Student: How does a small helical binder cover a patch of aromatic side chains while also satisfying the charged and polar groups around it? That is the problem posed by our target, the Activator of Hsp90 ATPase homologue 1/2-like C-terminal domain-containing protein from Bacteroidota.

The target sequence is: MENLKLETQITFNAPKAAVWQGLTDPDVVKKYFFGTMQESAWMEGSPITWSGEWEGKTYQDKGTIQEITPGEYVKYSYWSSMSGLEDKPENYQIVSYKLSEKDGVTTLYITQENVKDQASKEHSESNWQAIFGGLKKLLEEPQ

The starting 78-residue minibinder is: SNKSISFKELKERFDKEFMESGNVFAIASILEEYLQDYPEELEELRRVMEENKNDAEKILEYLKELLKRLKEIDEAKQ

Co-folded model of the target and the binder:
């Protein structure tokens, strides 16, 4: 029936370019996203996929890049093979990342549309914070 | 809410969370519900999460190993 929109954010003591690389470079993504292979050409109309394996079972989430300004902004559609919903347009969520840098701190703004209910919204916010909290720690640690 | 969940429920929720998001903190919370009756393992889990908070791959490998260990314990009690 009526679906929800999630808005959340996380800050990084890192340049905007480093955060963007963490959002898009599969070698960086796998370090904070549990070895998940995120793949995309990062152009409007390109597919984007997330794939992995657990106990011999493969899984893949997928979507399409709808809008992108490299280094700044991306919007993509998203459907999970694990959602229990058919792979149909009405079952896709719309996710966006927007980066803004001020005084050496980059803020990642995340929006996620077509969230089914409040429990799913809270779960998704927790997931975004955990995932990108991992990226935050990766970028902020001395190496 | 205060009672531990069954191993079957633990496994179902672990697999779902892992495949949907891989959020190691959400997975750890699910394990904590199960581990209410296993205080040594609960303390171990909390230590591993804190000591490795910057290394999600290491945490996940630990969580997978813990799940296997708990499966063996549950099967021995059947």

Tutor: Every structure and effect we discuss comes from computational prediction rather than measurement. Each mutant is made from, and compared with, the best binder so far, which we call the template.

Student: In the binder's helix 4, Ala56 rests on target Phe34, and Lys64 on target Trp54. Is predicted binding gained or reduced with leucine in place of Ala56 and threonine in place of Lys64?

Tutor: Reduced, and the binder cannot be placed reliably. Leucine may crowd its site, or threonine may fall short of the tryptophan.

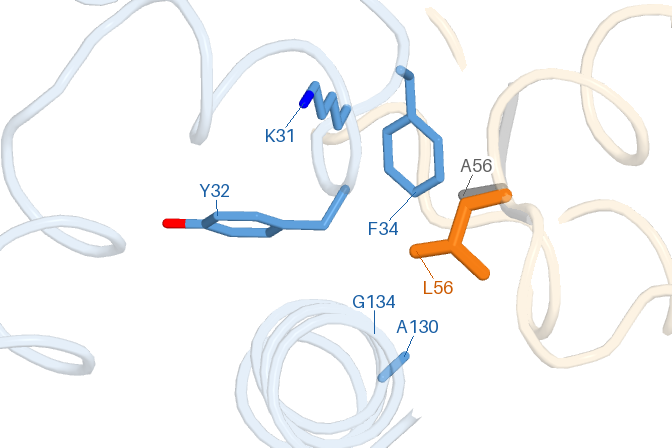
Leucine (orange) in place of Ala56 (gray), overlaid on the template's pose, with target residues including Phe34 and Ala130 in blue. Each close-up shows one of several predicted models, with close polar atoms joined by dashes; the text goes by what most predictions agree on, which may be fewer bonds.

Student: Glu20 in helix 1 lies against target Met82. Does alanine in place of Glu20 improve modelled binding?

Tutor: No, it stays about the same. Alanine makes no lasting contact, so that packing seems dispensable.

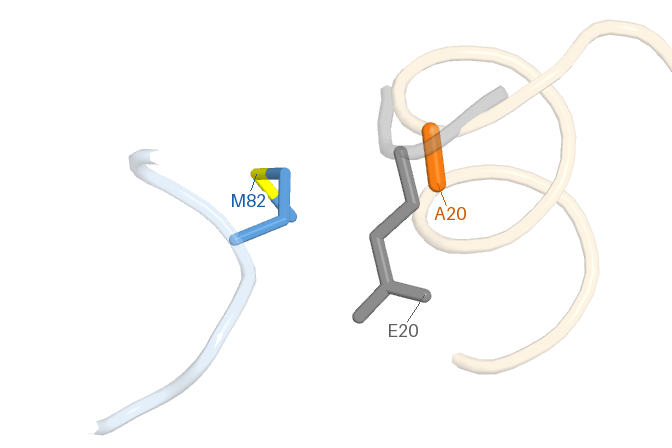
Alanine in place of Glu20, with target Met82.

Student: The binder's loop residue Asn54 touches target Lys137 and hydrogen-bonds to target Glu141. Is predicted binding preserved with glutamate in place of Asn54?

Tutor: Yes, essentially preserved, though the edit is not kept. Glutamate only grazes the lysine, suggesting that the old contacts contribute little.

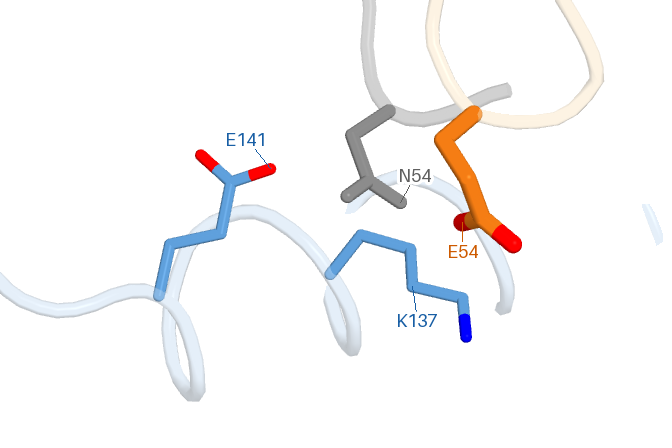
Glutamate in place of Asn54, with target Lys137 and Glu141.

Student: Glu17 in helix 1 hydrogen-bonds to target His123, while Glu57 in helix 4 brushes target Lys30. Is binding gained or reduced with tyrosine in place of Glu17 and isoleucine in place of Glu57?

Tutor: Reduced, in the prediction, with no dependable pose. Losing the histidine bond might matter, but either edit could be responsible.

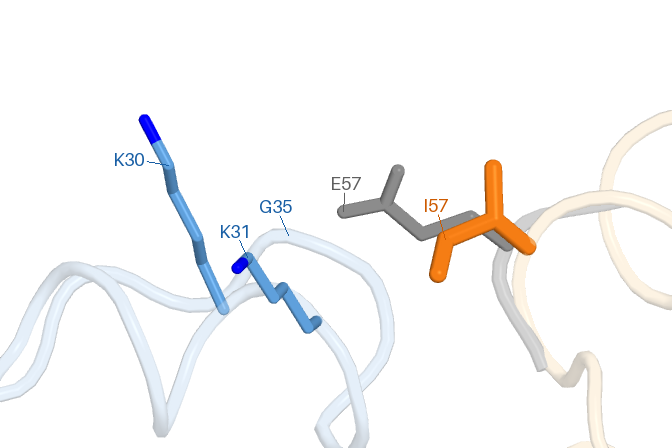
Isoleucine in place of Glu57, overlaid on the template's pose near target Lys30, Lys31 and Gly35.

Student: Asp15 in helix 1 packs against and hydrogen-bonds to target Trp54, near the like charge of target Glu55. Does valine in place of Asp15 help, alongside phenylalanine in place of Asn54, the neighbour of target Lys137?

Tutor: No, predicted binding is worse and the placement is uncertain. Any relief of repulsion may be outweighed by lost hydrogen bonds.

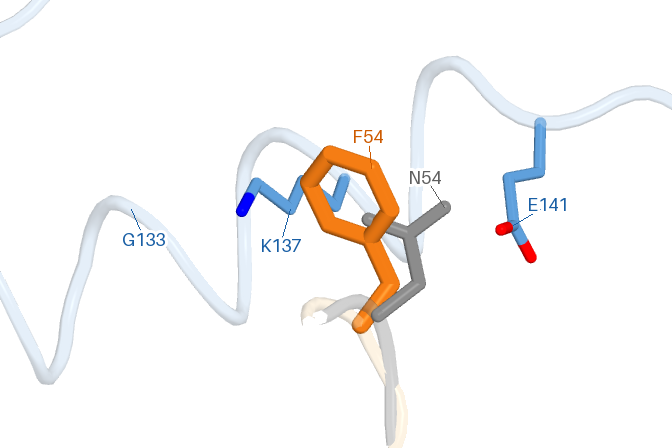
Phenylalanine in place of Asn54, overlaid on the template's pose near target Lys137 and Glu141.

Student: At those same positions, is modelled binding preserved with glycine in place of Asp15 and aspartate in place of Asn54?

Tutor: No, it's reduced, and no clear pose emerges. Glycine could loosen the helix, while the new aspartate could repel target Glu141.

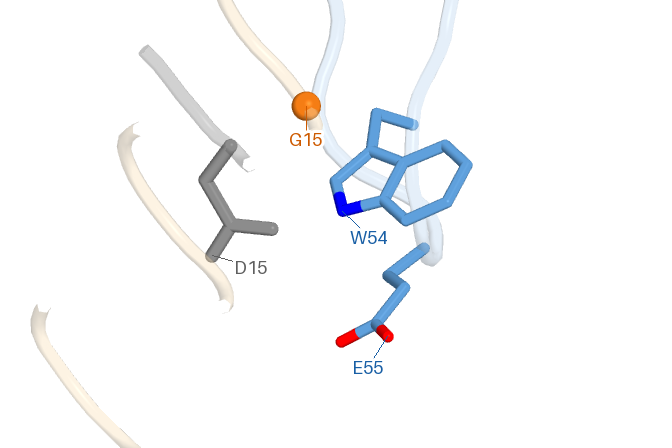
Glycine in place of Asp15, with target Trp54 and Glu55.

Student: Phe25 in helix 2 sits on target Ala130. Is predicted binding gained or reduced with isoleucine in place of Phe25?

Tutor: Reduced. There is no trustworthy pose to inspect, but a branched side chain may cover this surface less well than a flat ring.

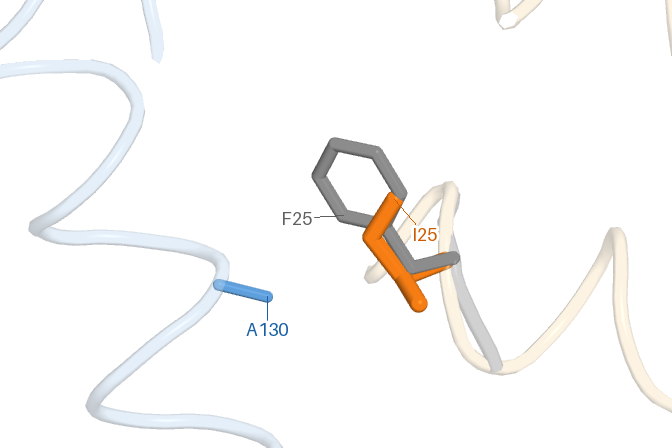
Isoleucine in place of Phe25, overlaid on the template's pose near target Ala130.

Student: Ser29 in helix 2 has no stable partner, and Asn54 still meets target Lys137 and Glu141. Do aspartate in place of Ser29 and glutamate in place of Asn54 improve binding?

Tutor: Yes, predicted binding rises greatly, and this becomes the template. Asp29 hydrogen-bonds to target His123, while Glu54 skims the target helix from Gln129 to Lys137. The binder shifts: Phe18 reaches target Phe34, Lys16 bonds to the backbone of target Met82, and the Glu20 backbone bonds to target Tyr78. Glu17 and Asn23 give up their bonds to target His123 and Asn127, respectively. Since Glu54 alone changes little, Asp29 is the likelier cause, although the two may cooperate.

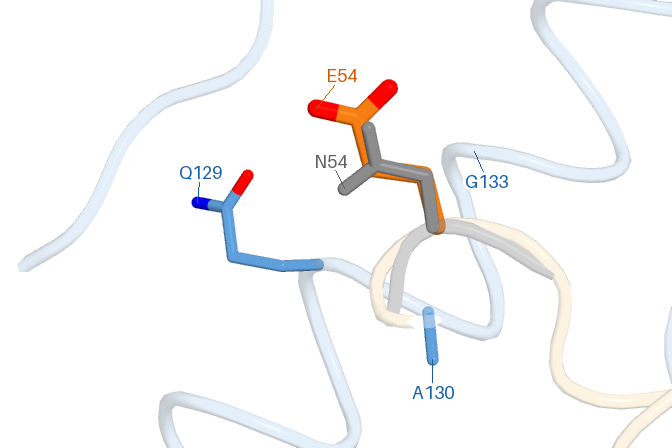
Glutamate in place of Asn54, with the two binders overlaid near target Gln129, Ala130 and Gly133.

Student: Ser21 in helix 1 lightly touches target Tyr78 and Asn127. Is predicted binding preserved with leucine in place of Ser21?

Tutor: Yes, essentially preserved, so the template stays. Leucine nestles against target Phe33, Trp50 and Tyr78. However, Phe18 leaves target Phe34, and Glu20 and Gly22 lose backbone bonds, perhaps cancelling the benefit.

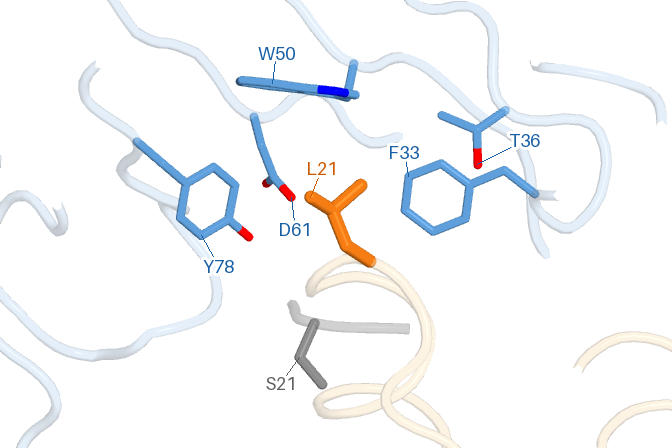
Leucine in place of Ser21, with target Phe33, Trp50 and Tyr78.

Student: Phe18 in helix 1 meets target Phe34, Trp54 and Tyr59, and loop residue Lys53 grazes target Ser126, Gln129 and Ala130. Is modelled binding gained or reduced with aspartate in place of Phe18 and arginine in place of Lys53?

Tutor: Sharply reduced, with no credible pose. Burying a charge among aromatic rings is the likelier problem, though neither edit is isolated.

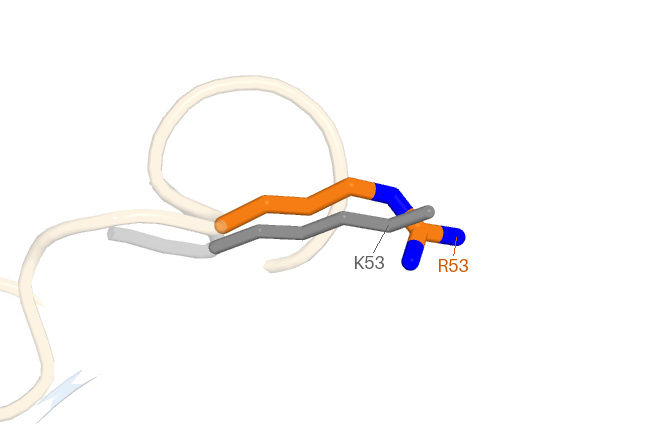
Arginine in place of Lys53, overlaid on the template's pose.

Student: Arg13 in helix 1 has no regular contact. Glu57 now lies against target Tyr32 and Phe34 and bonds to the target backbone at Phe33 and Phe34. Do lysine in place of Arg13 and isoleucine in place of Glu57 help?

Tutor: No, predicted binding stays about the same, and neither is kept. Isoleucine retains the packing without the hydrogen bonds, and Met19 reaches target Lys57. Packing may therefore suffice here.

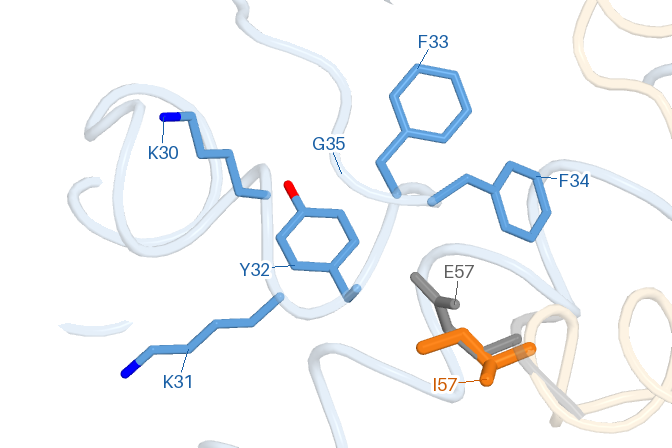
Isoleucine in place of Glu57, with target Tyr32, Phe33 and Phe34.

Student: Asp15 still bonds to target Trp54, and Met19, a helical turn along, touches target Trp54, Tyr59 and Met82. Is predicted binding preserved with arginine in place of Asp15 and tyrosine in place of Met19?

Tutor: No, it's greatly reduced, and the pose is unresolved. Arginine might attract target Glu55, but either bulkier residue could spoil the fit around the tryptophan.

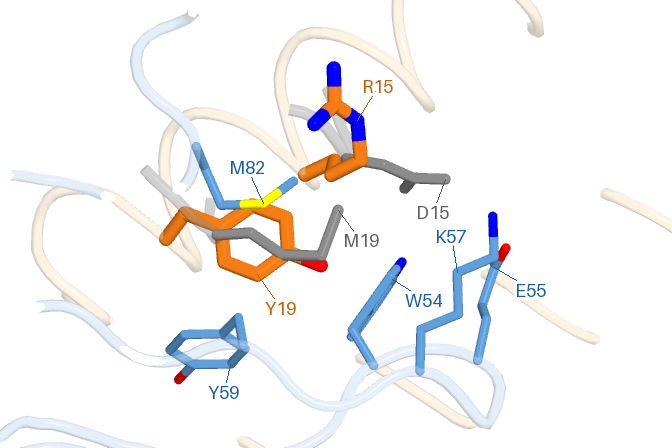
Arginine in place of Asp15 and tyrosine in place of Met19, with target Trp54, Glu55, Tyr59 and Met82.

Student: The binder's loop residue Asp55 forms a salt bridge with target Lys137. Is computed binding gained or reduced with asparagine in place of Asp55?

Tutor: Greatly reduced. Asparagine holds no steady partner, and Glu57 loses its bond to the backbone of target Phe33. Because the size hardly changes, the negative charge is probably what matters.

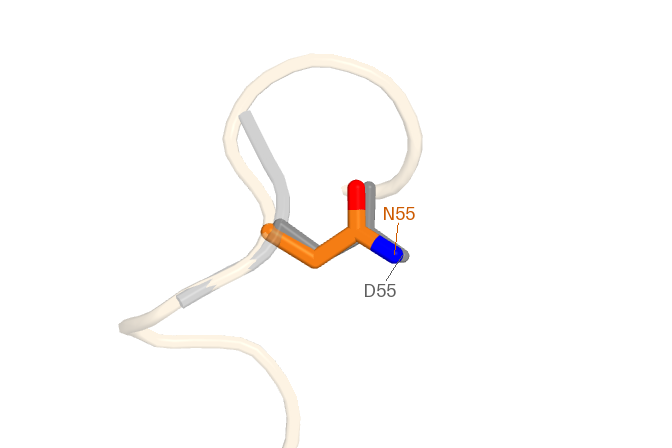
Asparagine in place of Asp55, with the two binders overlaid.

Student: The backbone of loop residue Gly22 bonds to target Asn127. Ala56 now sits among target Phe34, Ala130 and Ile131, with a backbone bond to that alanine. Do isoleucine in place of Gly22 and threonine in place of Ala56 improve binding?

Tutor: No, it is predicted to be far worse, with no reliable placement. Threonine may overfill a snug site, or isoleucine may strain the loop.

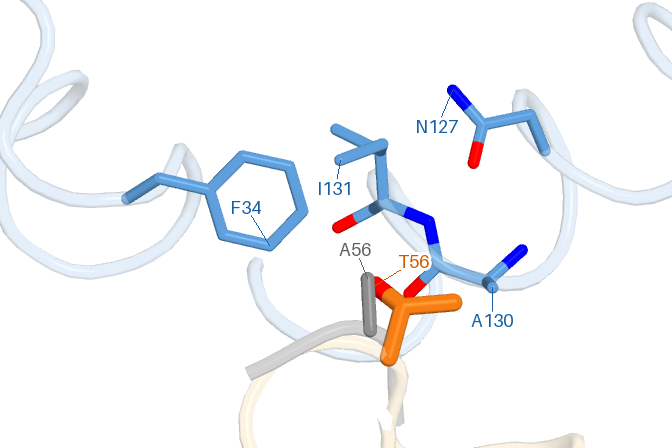
Threonine in place of Ala56, overlaid on the template's pose near target Phe34, Ala130 and Ile131.

Student: Besides its backbone bond, Glu20 touches target Met82 and Ser83, while Phe25 covers target His123, Ser126, Asn127 and Ala130. Is modelled binding preserved with threonine in place of both Glu20 and Phe25?

Tutor: No, it falls steeply, and the pose is uncertain. The earlier single edits at these positions point to the lost ring, without clearing Thr20.

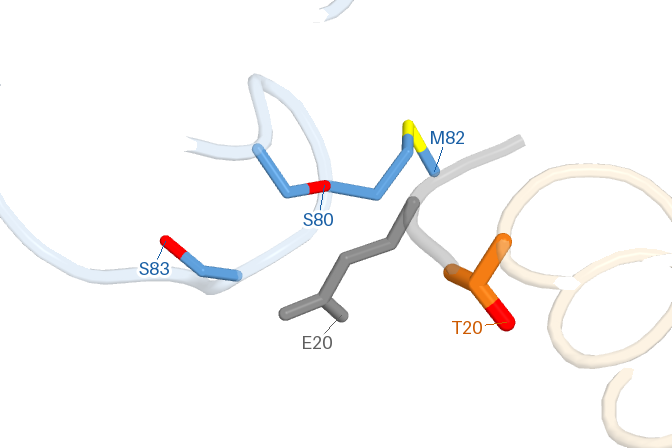
Threonine in place of Glu20, with target Ser80, Met82 and Ser83.

Student: Loop residue Asn23 touches target His123 and Asn127 and bonds to the histidine's backbone. Is predicted binding gained or reduced with serine in place of Asn23 and threonine in place of Ala56, beside target Phe34?

Tutor: Heavily reduced, with no convincing pose. Serine may be too short for that bond. Every mutant enlarging Ala56 fares worse, which suggests crowding, but each carries another edit.

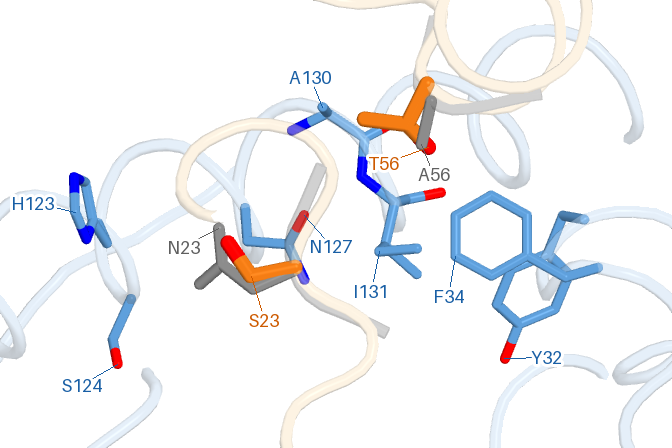
Serine in place of Asn23 and threonine in place of Ala56, overlaid on the template's pose near target Phe34, His123, Asn127 and Ala130.

Student: Gly22 offers just its backbone bond to target Asn127. Does arginine in place of Gly22 improve binding?

Tutor: Yes, predicted binding goes up, and this becomes the template. Arginine keeps that bond, lies against target Phe33, Phe34 and Tyr59, and forms a salt bridge with target Asp61. Met19 reaches target Lys57, while Lys16 and Glu20 lose their bonds to target Met82 and Tyr78. The long side chain probably helps by filling an aromatic recess and pairing with its acid.

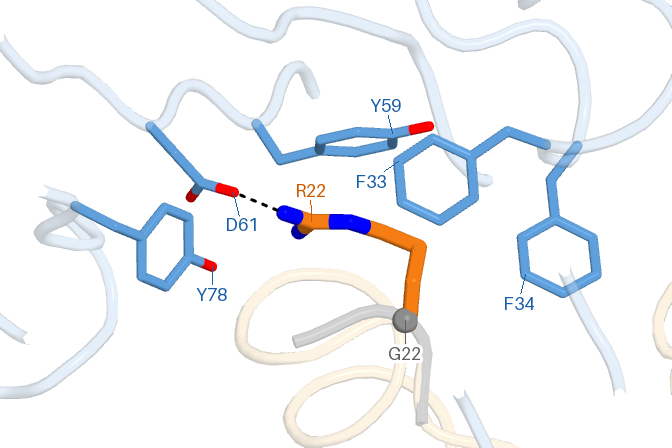
Arginine in place of Gly22, with target Phe33, Phe34, Tyr59 and Asp61.

Student: Given those contacts, is predicted binding preserved with tyrosine in place of Arg22?

Tutor: Yes, essentially preserved, and arginine stays. Tyrosine meets the same rings plus target Tyr78, and hydrogen-bonds to target Asp61. Lys16 and Glu20 recover their bonds, though Glu20 loses one to target Ser80. Packing with a polar tip seems to matter more than positive charge.

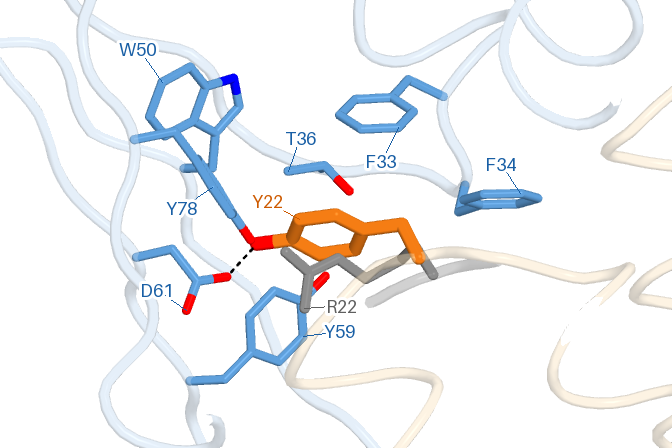
Tyrosine in place of Arg22, with target Phe33, Phe34, Tyr59, Asp61 and Tyr78.

Student: Glu20 bonds through its backbone to target Ser80 and touches target Met82 and Ser83. Phe25 covers target Ser126, Asn127 and Ala130. Is modelled binding gained or reduced with alanine in place of Glu20 and tyrosine in place of Phe25?

Tutor: Neither; it's about unchanged, and the template stands. Alanine touches target Met82 and makes backbone bonds to target Tyr78 and Ser80. Tyrosine covers target His123, Ser126 and Asn127, consistent with a preference for a ring here.

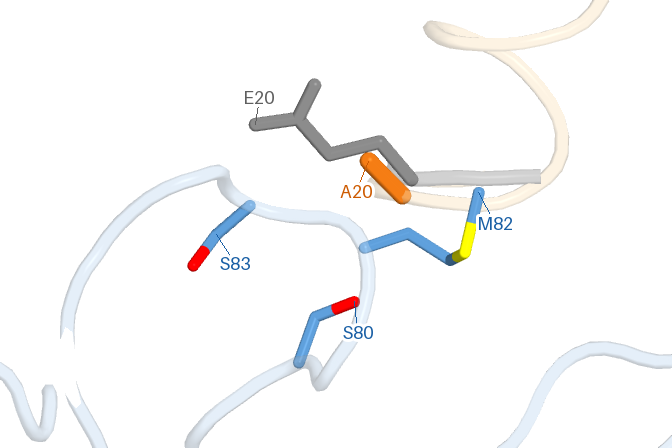
Alanine in place of Glu20, with target Ser80, Met82 and Ser83.

Student: Which design is best overall?

Tutor: The one with arginine in place of Gly22, aspartate in place of Ser29 and glutamate in place of Asn54. It is predicted to bind far better than the start, with a confidently modelled interface.

Its sequence is: SNKSISFKELKERFDKEFMESRNVFAIADILEEYLQDYPEELEELRRVMEENKEDAEKILEYLKELLKRLKEIDEAKQ

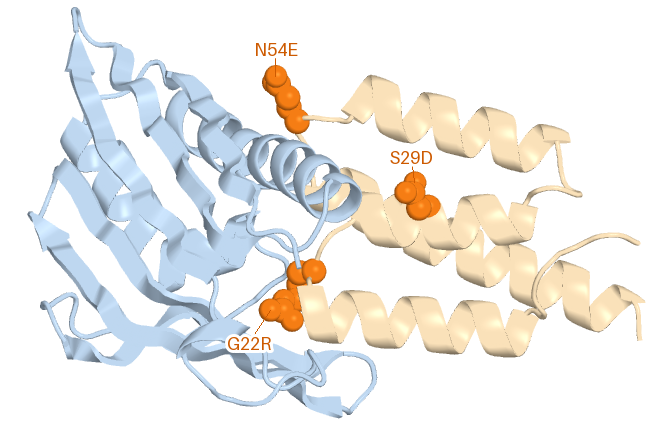
The whole final complex, with the target pale blue, the binder pale orange and the changed side chains as orange spheres.

Student: So what does this target want from a binder?

Tutor: The predictions favor hydrophobic cover for target Phe34, Trp54 and Tyr59, supplied by binder residues including Phe14, Phe18, Met19, Val24 and Leu60. On the binder, they also favor arginine or tyrosine at 22 to reach target Asp61, an aromatic ring at 25, and a negative charge at 55 facing target Lys137. Aspartate at 29, bonding to target His123, probably helps too, though it appears only alongside Glu54.

Binder positions 20, 21, 54 and 57 tolerate some change. Avoid neutralizing Asp55 or replacing the ring at 25 with a branched side chain. On the less certain evidence of paired edits, keep Ala56 small, retain Asp15 beside target Trp54, and keep charge out of position 18.